# Designing a minibinder against a STAS/SEC14 domain-containing protein

The target is a STAS/SEC14 domain-containing protein from Flavobacteriaceae.

Target sequence: MKEHKLSFGTILILKPNLAEVIIDEGIVMNEVMVDLYHDFLLSHLEAPFSLIINKKNSYTYTFEAQKIIASLPQIHSMAVLVGSSGALMSTETLIKINEASDWNIKLFRTRPEALEWIESHHEYSLT

Starting binder sequence: NKKEEMKEFLKEMQGTQYIIDEALKSGDLSEEQLKVAFEIFQQFEILYNEYQKEFGDDDSFFFN

The two are predicted to dock like this:
Amino acid sequence: MKEHKLSFGTILILKPNLAEVIIDEGIVMNEVMVDLYHDFLLSHLEAPFSLIINKKNSYTYTFEAQKIIASLPQIHSMAVLVGSSGALMSTETLIKINEASDWNIKLFRTRPEALEWIESHHEYSLT
Amino acid sequence: NKKEEMKEFLKEMQGTQYIIDEALKSGDLSEEQLKVAFEIFQQFEILYNEYQKEFGDDDSFFFN
């Protein structure tokens, strides 16, 4: 596991095709930050890859940033860790706003459940 | 505690309102997205008023 710090958060490389993303408290993600984030993922992960989005901290997006945050075709699945009713509400709202994009995304209260879902999803294609 | 739980929820609602407020200014929301926007702003007002009534105002949880 390798930890990488960016100006807006931390990315943990857990496997060649799996990373965990932790955005810093109070960040407003903009398009430039999303571009940097995407460039990082593409240069450090083997496609297709999955993401654990850890909502440990409270952060938000500009409208344009939220439209493109999950737009990489290389993203296979996203498991969102929500530790509070607020994180659950905000994540569900974002998914609703972007429902036309058909994100492969699911919310979890615990990290083990999120990991299990990601791994079963990837392994399904190997059998 | 109840105060910190409400404060965290309100902070998440403010983050969501930030996205919607930008979209409203640009006029890029569909009719269904406008319904979501209205619900969020209504619920925020109700919950924020309840928070202030019970705990008093605390500016420390607003986004910059």
């Amino acid at each position: 596991m390798k930890e990488h710090k960016l100006s807006f958060g931390t990315i943990l490389i857990l496997k060649p095709n799996l990373a965990e993303v932790i955005i810093d408290e109070g960040i407003v993600m903009n398009e430039v930050m999303v571009d940097l984030y995407h460039d990082f993922l593409l240069s450090h992960l083997e496609a297709p890859f999955s993401l654990i989005i850890n909502k440990k901290n409270s952060y938000t997006y500009t409208f344009e940033a939220q439209k493109i945050i999950a737009s990489l075709p290389q993203i296979h699945s996203m498991a969102v860790l929500v530790g509070s009713s607020g994180a659950l509400m905000s994540t569900e709202t974002l998914i609703k706003i972007n429902e036309a994009s058909d994100w492969n995304i699911k919310l979890f209260r615990t990290r083990p459940e999120a990991l299990e879902w990601i791994e079963s999803h990837h392994e399904y294609s190997l059998t | 505690n109840k105060k910190e739980e409400m404060k965290e929820f309100l902070k998440e609602m403010q983050g969501t309102q930030y996205i919607i407020d930008e979209a409203l200014k640009s006029g890029d929301l569909s009719e269904e997205q406008l319904k979501v926007a209205f619900e969020i702003f209504q619920q925020f007002e109700i919950l924020y008023n309840e928070y202030q009534k019970e705990f008093g105002d605390d500016d420390s949880f607003f986004f910059n």

However plausible, the structures and binding effects described here are computed, not measured.

## Step 1: I19L

Ile19, in the binder's first helix, rests against the target's Tyr61, Phe63 and Gln66. Changing it to leucine is predicted to diminish binding, so the starting design remains the running best. Leu19 keeps Gln66 but trades the two aromatic rings for target Leu94 and Ile97. Both side chains are hydrophobic and equal in size, so the position of the branch probably matters.

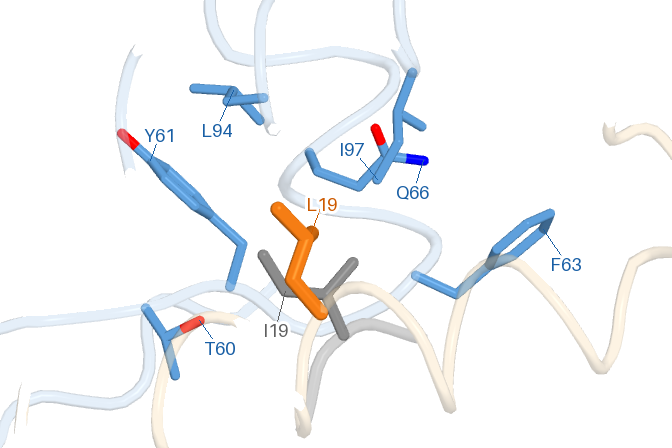
I19L near target Tyr61, Phe63, Gln66 and Leu94, with the old side chain gray, the new one orange and target residues blue. Here and below, any dashes link polar atoms that lie close in one sampled model; the text goes by what most predictions agree on, which may be fewer bonds.

## Step 2: I19M

The same isoleucine, beside target Tyr61, Phe63 and Gln66, becomes methionine. This edit is predicted to be tolerated, without gain, and is not kept. Met19 reaches target Leu94 while retaining Tyr61 and Gln66. Its flexible chain may succeed in replacing isoleucine because it preserves the Tyr61 contact that leucine gives up.

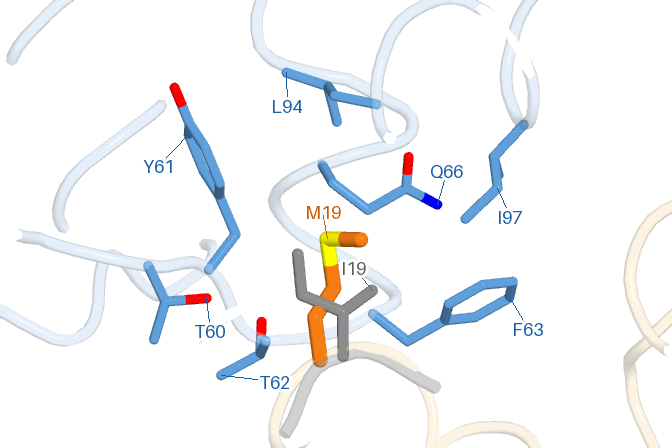
I19M with target Tyr61, Gln66 and Leu94.

## Step 3: F9Q, E12D and A23V

All three edits fall in the first helix. Binder Phe9 lies against target Ser85, Gly86 and Met89, Glu12 hydrogen-bonds to target Ser58 and Ser90, and Ala23 touches target Phe63. The combination is predicted to boost binding and becomes the running best.

Gln9 only grazes the target. Asp12 hydrogen-bonds to target Ser58, Ser84 and the Ala87 backbone, and through its own backbone to Ser90. Val23 adds target Ile97. A short carboxylate plausibly suits the start of the target helix, where backbone NH groups are exposed, though the gain cannot be assigned to one edit.

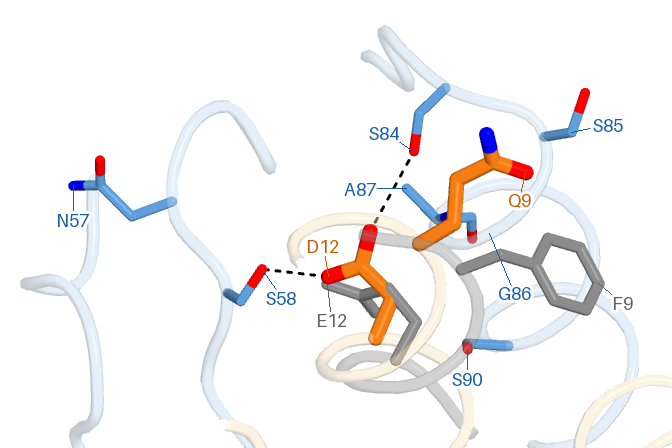
E12D and F9Q with target Ser58, Ser84, Gly86 and Ala87.

## Step 4: D12Q, V23F and E32T

Binder Asp12 holds that hydrogen-bond network, Val23 meets target Phe63 and Ile97, and Glu32 in the second helix touches target Lys96. With all three replaced, the design ranks far lower and is dropped. Gln12 touches only target Ala87, Phe23 adds target Gln66, and Thr32 hardly reaches the lysine. The binder shifts, breaking the salt bridge from its Lys11 to target Glu25. Lost hydrogen bonds and added bulk could both contribute.

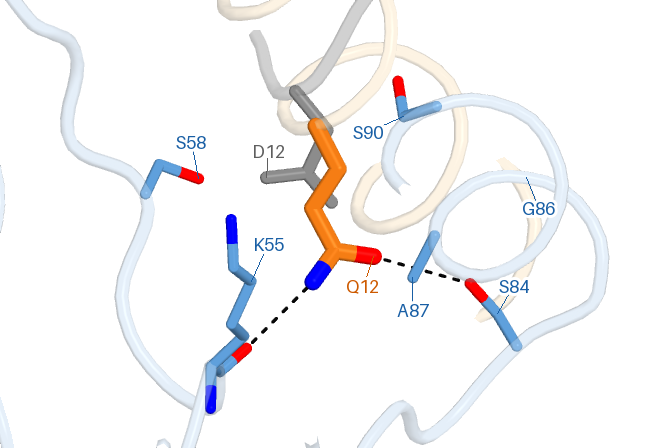
D12Q with target Ser58, Ser84, Ala87 and Ser90.

## Step 5: Q9L, Q33D and Q43S

Binder Gln9 skims target Ser85 and Gly86. In the second helix, Gln33 hydrogen-bonds to the target backbone at Lys96 and Ile97, and Gln43 touches target Met89. The calculation strongly disfavors these replacements, and none is kept. The binder sits differently, with no lasting contact from any new residue. One possible cause is that aspartate cannot donate hydrogen bonds to backbone carbonyls as glutamine can.

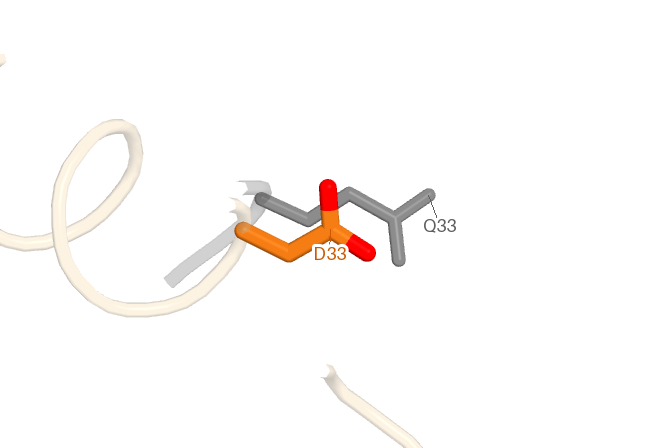
Q33D, with the earlier binder superimposed on the edited one.

## Step 6: I19V, I20Y and E22D

Late in the first helix, Ile19 contacts target Tyr61 and Gln66, Ile20 contacts target Ile97, and Glu22 contacts target Phe63. The edited design is predicted to bind much worse and is discarded. It adopts another placement, in which none of the three positions engages the target consistently. Shortening two side chains while enlarging their neighbor may spoil the fit to this largely hydrophobic patch.

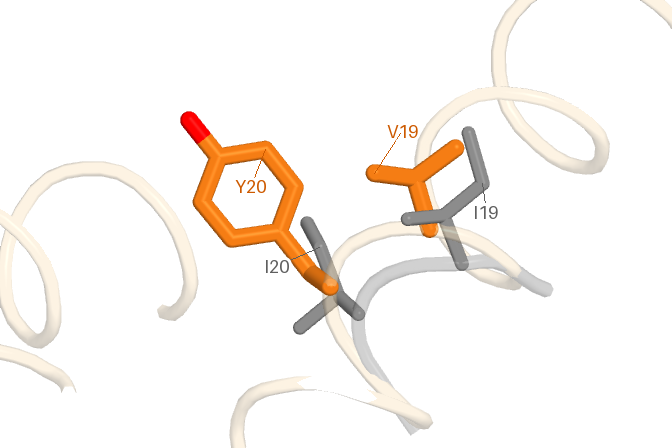
I19V and I20Y, with the earlier binder superimposed on the edited one.

## Step 7: Q9D

Binder Gln9, in faint contact with target Ser85 and Gly86, becomes aspartate. The edit is predicted to be advantageous and joins the running best. Asp9 sits against Gly86 and hydrogen-bonds to its backbone, although binder Tyr18 loses target Thr60 and Tyr61. The likely explanation is helix capping: the first turn of a helix offers free NH groups and a partial positive charge, both suited to a carboxylate.

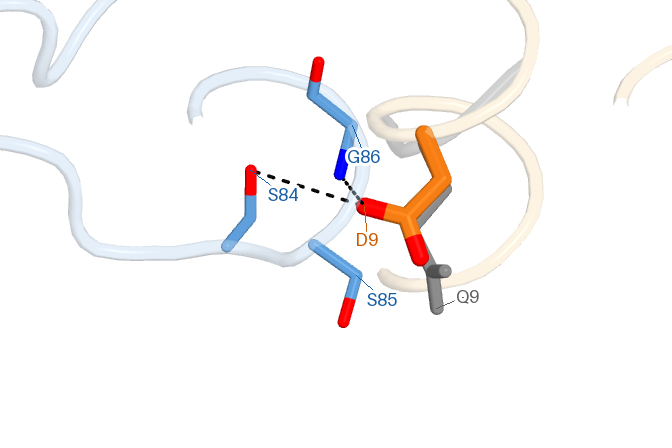
Q9D with target Ser84, Ser85 and Gly86.

## Step 8: T16G, V23G and L29F

Binder Thr16 hydrogen-bonds to target Ser90 and touches Thr93, Val23 meets target Phe63 and Ile97, and Leu29, in the loop between the helices, has no regular partner. This set ranks lower and is left behind. Gly16 bonds to Ser90 through its backbone, Gly23 makes little contact, and Phe29 takes over valine's partners. The ring apparently cannot offset two glycines, which remove contact surface and tend to loosen helices.

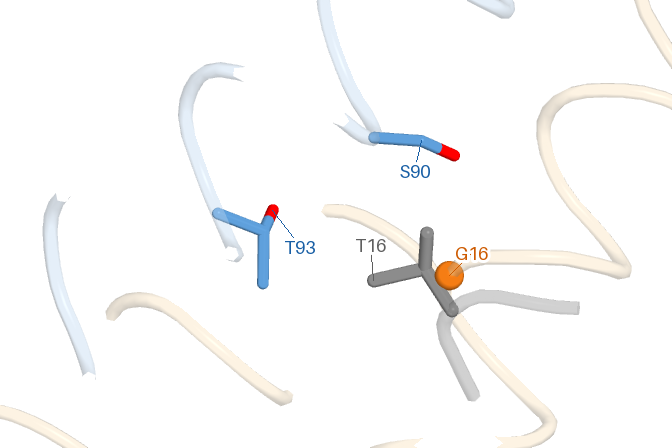
T16G with target Ser90 and Thr93.

## Step 9: F63Q

The binder's own Phe63, in its C-terminal tail, lies across target Gly26, Ser58, Tyr59 and Thr60. Glutamine here is predicted to diminish binding, so phenylalanine stays. Gln63 finds no stable partner, and binder Lys11 loses touch with target Ser58. A flat, nonpolar ring probably fastens the tail to these target loops better than a flexible amide can.

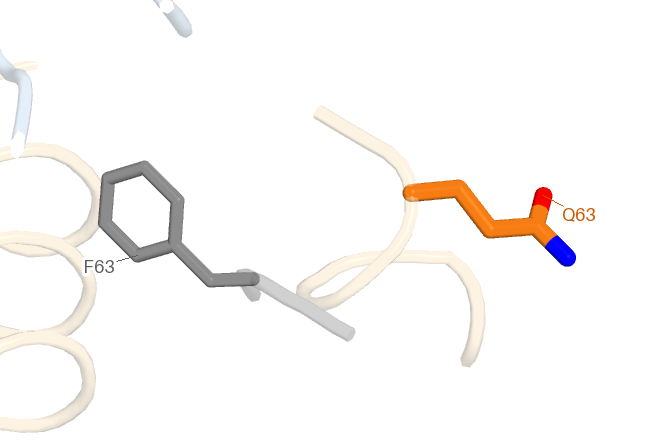
Binder edit F63Q, with the earlier binder superimposed on the edited one.

## Step 10: V23G

This time binder Val23, against target Phe63 and Ile97, is the only residue to become glycine. The calculation disfavors the change, and valine is retained. Gly23 loses Ile97 and only brushes the target's ring, while binder Glu32 loses its salt bridge to target Lys96. Valine likely supplies hydrophobic contact, a firmer helix, or both.

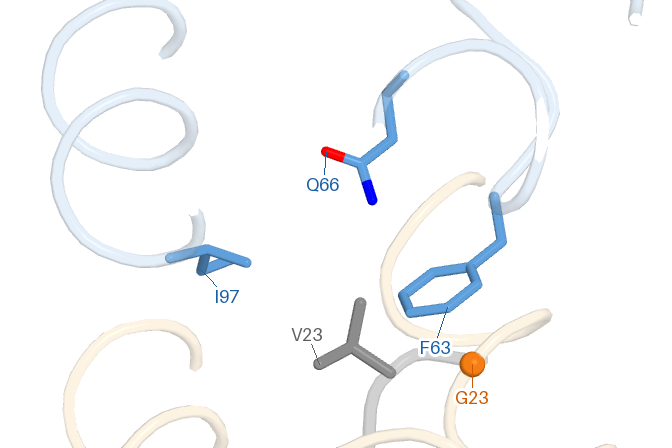
V23G with target Phe63, Gln66 and Ile97.

## Step 11: M13V, A37P and F63W

Met13 in the binder's first helix grazes target Met89 and Ser90, Ala37 in its second grazes target Thr93, and its Phe63 covers the target loops. The three edits are predicted to be very damaging and are not kept. Trp63 adds target Val28, but Val13 remains marginal, Pro37 is disengaged, and binder Asp12 and Thr16 lose their hydrogen bonds to target Ser90. Proline, which disrupts helices, is a reasonable suspect, although it is not tested alone.

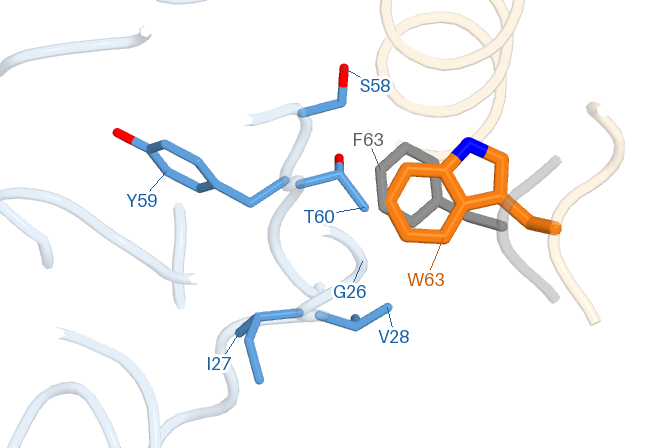
Binder edit F63W with target Gly26, Val28, Ser58 and Tyr59.

## Step 12: M13L

Leucine replaces binder Met13, which lightly touches target Met89 and Ser90. The design ranks about level with the running best, which is unchanged. Leu13 settles against Met89, and binder Tyr18 regains target Tyr61. These additions seem too modest to matter by themselves.

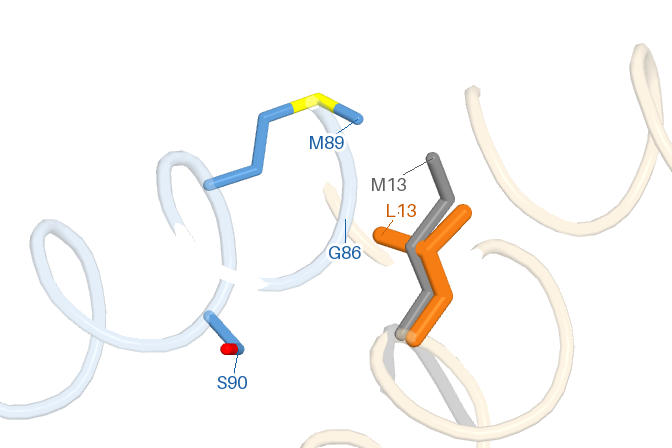
M13L with target Gly86, Met89 and Ser90.

## Step 13: E8K, M13L and E32D

Glu8, early in the binder's first helix, skims target Lys56 and Ser58. Met13 is still loosely beside target Met89, and Glu32 forms a salt bridge with target Lys96. Together, the edits are predicted to boost binding, and all enter the running best.

Lys8 hydrogen-bonds to target Ser58 and Leu13 contacts target Met89, while Asp32 gives up the salt bridge. Since M13L alone is neutral, the gain probably involves the other edits or their combination. A positive charge at position 8 may be more comfortable than a negative one near target Glu25.

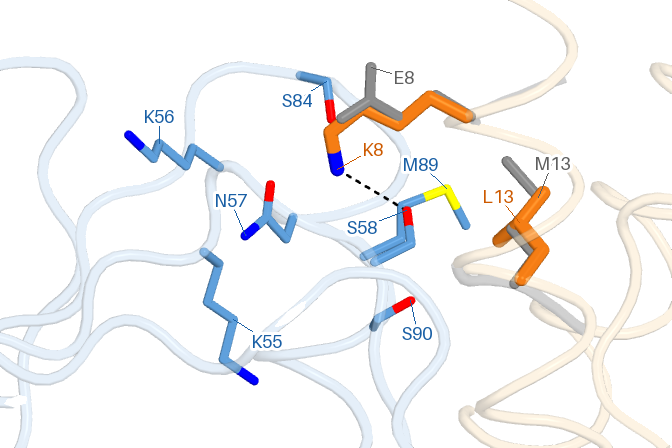
E8K and M13L with target Lys56, Ser58 and Met89.

## Step 14: I19M

Binder Ile19, now touching target Tyr61, Gln66 and Leu94, is again changed to methionine. Predicted binding is essentially unchanged, and isoleucine stays. Met19 keeps the same partners, which supports the idea that either side chain can fill this site.

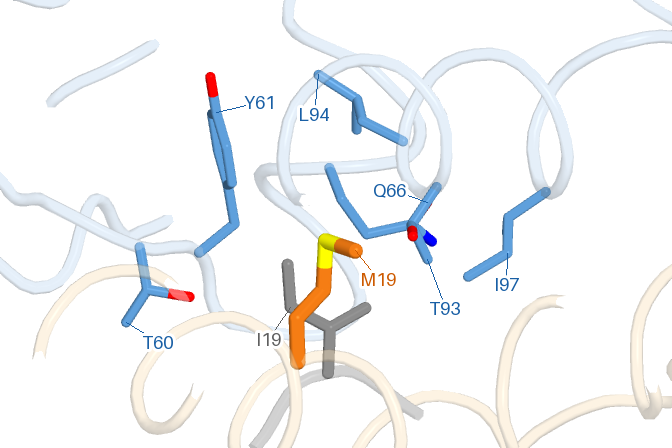
I19M with target Tyr61, Gln66, Thr93 and Leu94.

## Step 15: L13M, V36A and I40R

Binder Leu13 touches target Met89. From the second helix, Val36 contacts target Thr93 and Lys96, and Ile40 contacts target Met89 and Thr93. The variant ranks far lower and is set aside. Met13 adds target Gly86 and Arg40 hydrogen-bonds to target Ser90, but Ala36 scarcely reaches its partners, and binder Tyr18 loses target Val28 and Tyr61. The new hydrogen bond may not repay the lost packing and the cost of partly burying a charge.

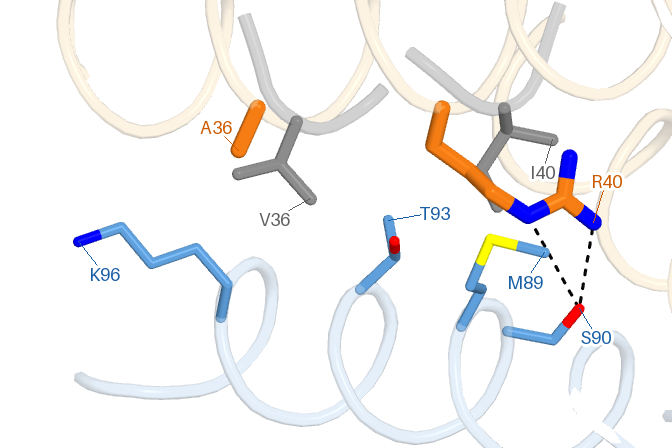
I40R and V36A with target Met89, Ser90, Thr93 and Lys96.

## Step 16: Q14F, Y18K and D32K

In the first helix, Gln14 has no regular target partner and Tyr18 lies against target Val28 and Tyr61. Binder Asp32 just reaches target Lys96. Editing all three is strongly disfavored by the calculation, so the running best stands. Neither Phe14 nor Lys18 engages the target, Lys32 stays marginal, and the binder's Phe63 loses target Gly26, Ser58 and Tyr59. Losing contacts from both aromatic rings is a plausible cause, perhaps compounded by repulsion between Lys32 and target Lys96.

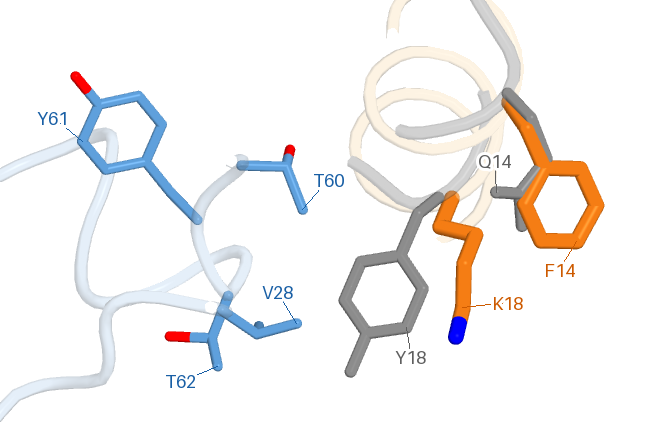
Y18K and Q14F with target Val28, Thr60 and Tyr61.

## Step 17: K8R, D9E and L13M

Binder Lys8 hydrogen-bonds to target Ser58, Asp9 bonds to the target's Gly86 backbone, and Leu13 touches target Met89. With these chemically similar replacements, the design is predicted to bind worse and is not kept. Arg8 adds hydrogen bonds to the target backbone at Lys55 and Lys56, but Glu9 merely touches target Ser85 and Met13 makes only faint contacts. Glutamate may be too long to cap the helix as aspartate does.

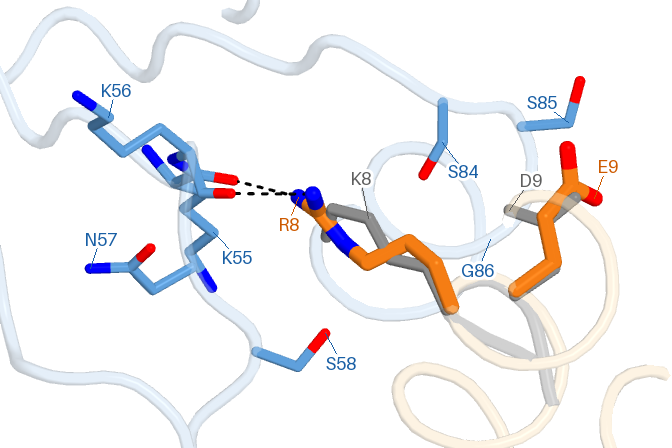
K8R and D9E with target Lys55, Lys56, Ser58, Ser85 and Gly86.

## Step 18: T16Y, I20A and Q33R

Binder Thr16 sits against target Ser90 and Thr93, Ile20 grazes target Thr93 and Ile97, and Gln33 bonds to the target backbone at Lys96 and Ile97. These edits are predicted to diminish binding sharply and are discarded. Tyr16 makes broad contact, including a hydrogen bond to target Lys55, but Ala20 is out of reach and Arg33 keeps only the Ile97 bond. Binder Tyr18 also loses target Val28 and Tyr61, suggesting that the large new ring displaces its neighbors.

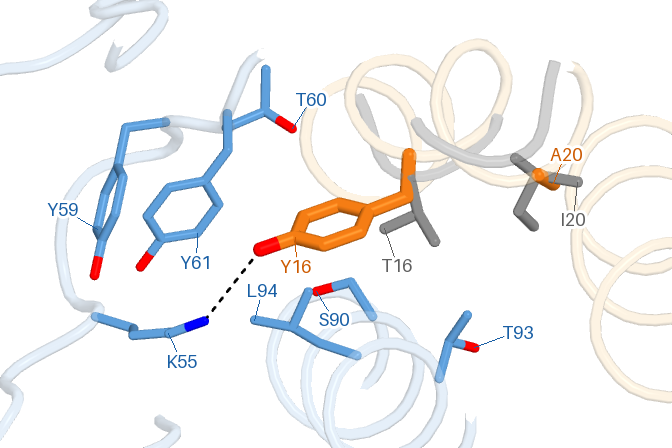
T16Y and I20A with target Lys55, Tyr61, Ser90 and Leu94.

## Step 19: D12N, Q33R and I40L

Binder Asp12 hydrogen-bonds to target Ser58 and the Ala87 backbone, Gln33 bonds to the backbone of target Lys96 and Ile97, and Ile40 touches target Met89 and Thr93. The result ranks far lower, leaving the running best in place. Asn12 loses both of those bonds, though its backbone bonds to target Ser90. Arg33 releases Lys96, Leu40 releases Thr93, and binder Gly15 loses its backbone bond to target Thr60. Removing the charge at position 12 may weaken capping, but any of the edits could contribute.

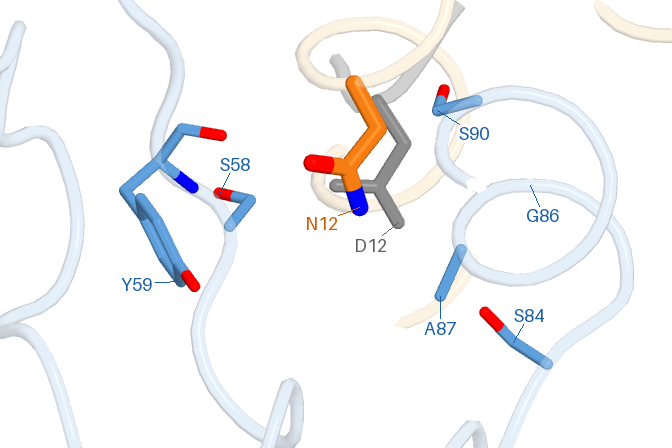
D12N with target Ser58, Gly86, Ala87 and Ser90.

## The final design

The best design overall comes from step 13. It carries E8K, F9D, E12D, M13L, A23V and E32D, and is predicted to bind far better than the start, with a confidently modelled interface.

Final sequence: NKKEEMKKDLKDLQGTQYIIDEVLKSGDLSEDQLKVAFEIFQQFEILYNEYQKEFGDDDSFFFN

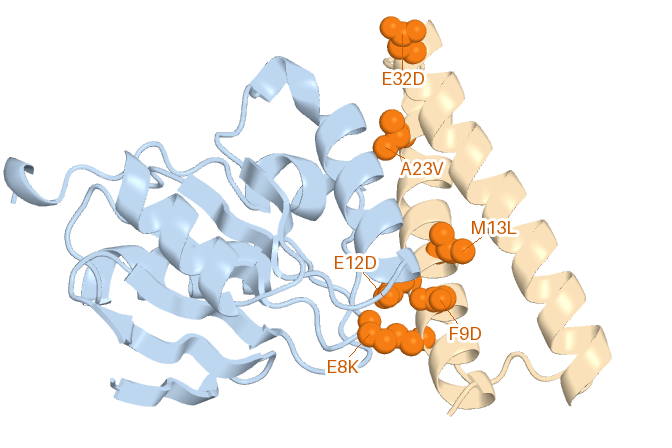
The final complex, with the target pale blue, the binder pale orange and side chains that differ from the start as orange spheres.

## What this target wants from a binder

The predictions favor short acidic side chains at binder positions 9 and 12, facing the start of the target helix at Gly86 and Ala87. The evidence is most direct for Asp9, which is tested alone. Nearby, the favored design uses Lys8 to reach target Ser58, Lys11 to pair with target Glu25, and the Gly15 backbone to bond to target Thr60.

Against the target's Tyr61, Phe63, Leu94 and Ile97, the calculation prefers isoleucine or methionine to leucine at binder position 19, and valine to glycine at 23. It also favors phenylalanine over glutamine at binder position 63. Grouped edits suggest, less firmly, keeping the binder's aromatic Tyr18, compact Thr16, hydrogen-bonding Gln33, and hydrophobic Val36 and Ile40.

Designs tend to rank lower when they introduce glycine or proline into helices, lengthen or neutralize the aspartates at 9 and 12, put large rings at 16 or 23, or place charges at 18 or 40. Most of these warnings come from combined edits. Several such designs gain contacts at the edited site while losing them elsewhere, so the predictions favor side chains that fit without disturbing the rest of the interface.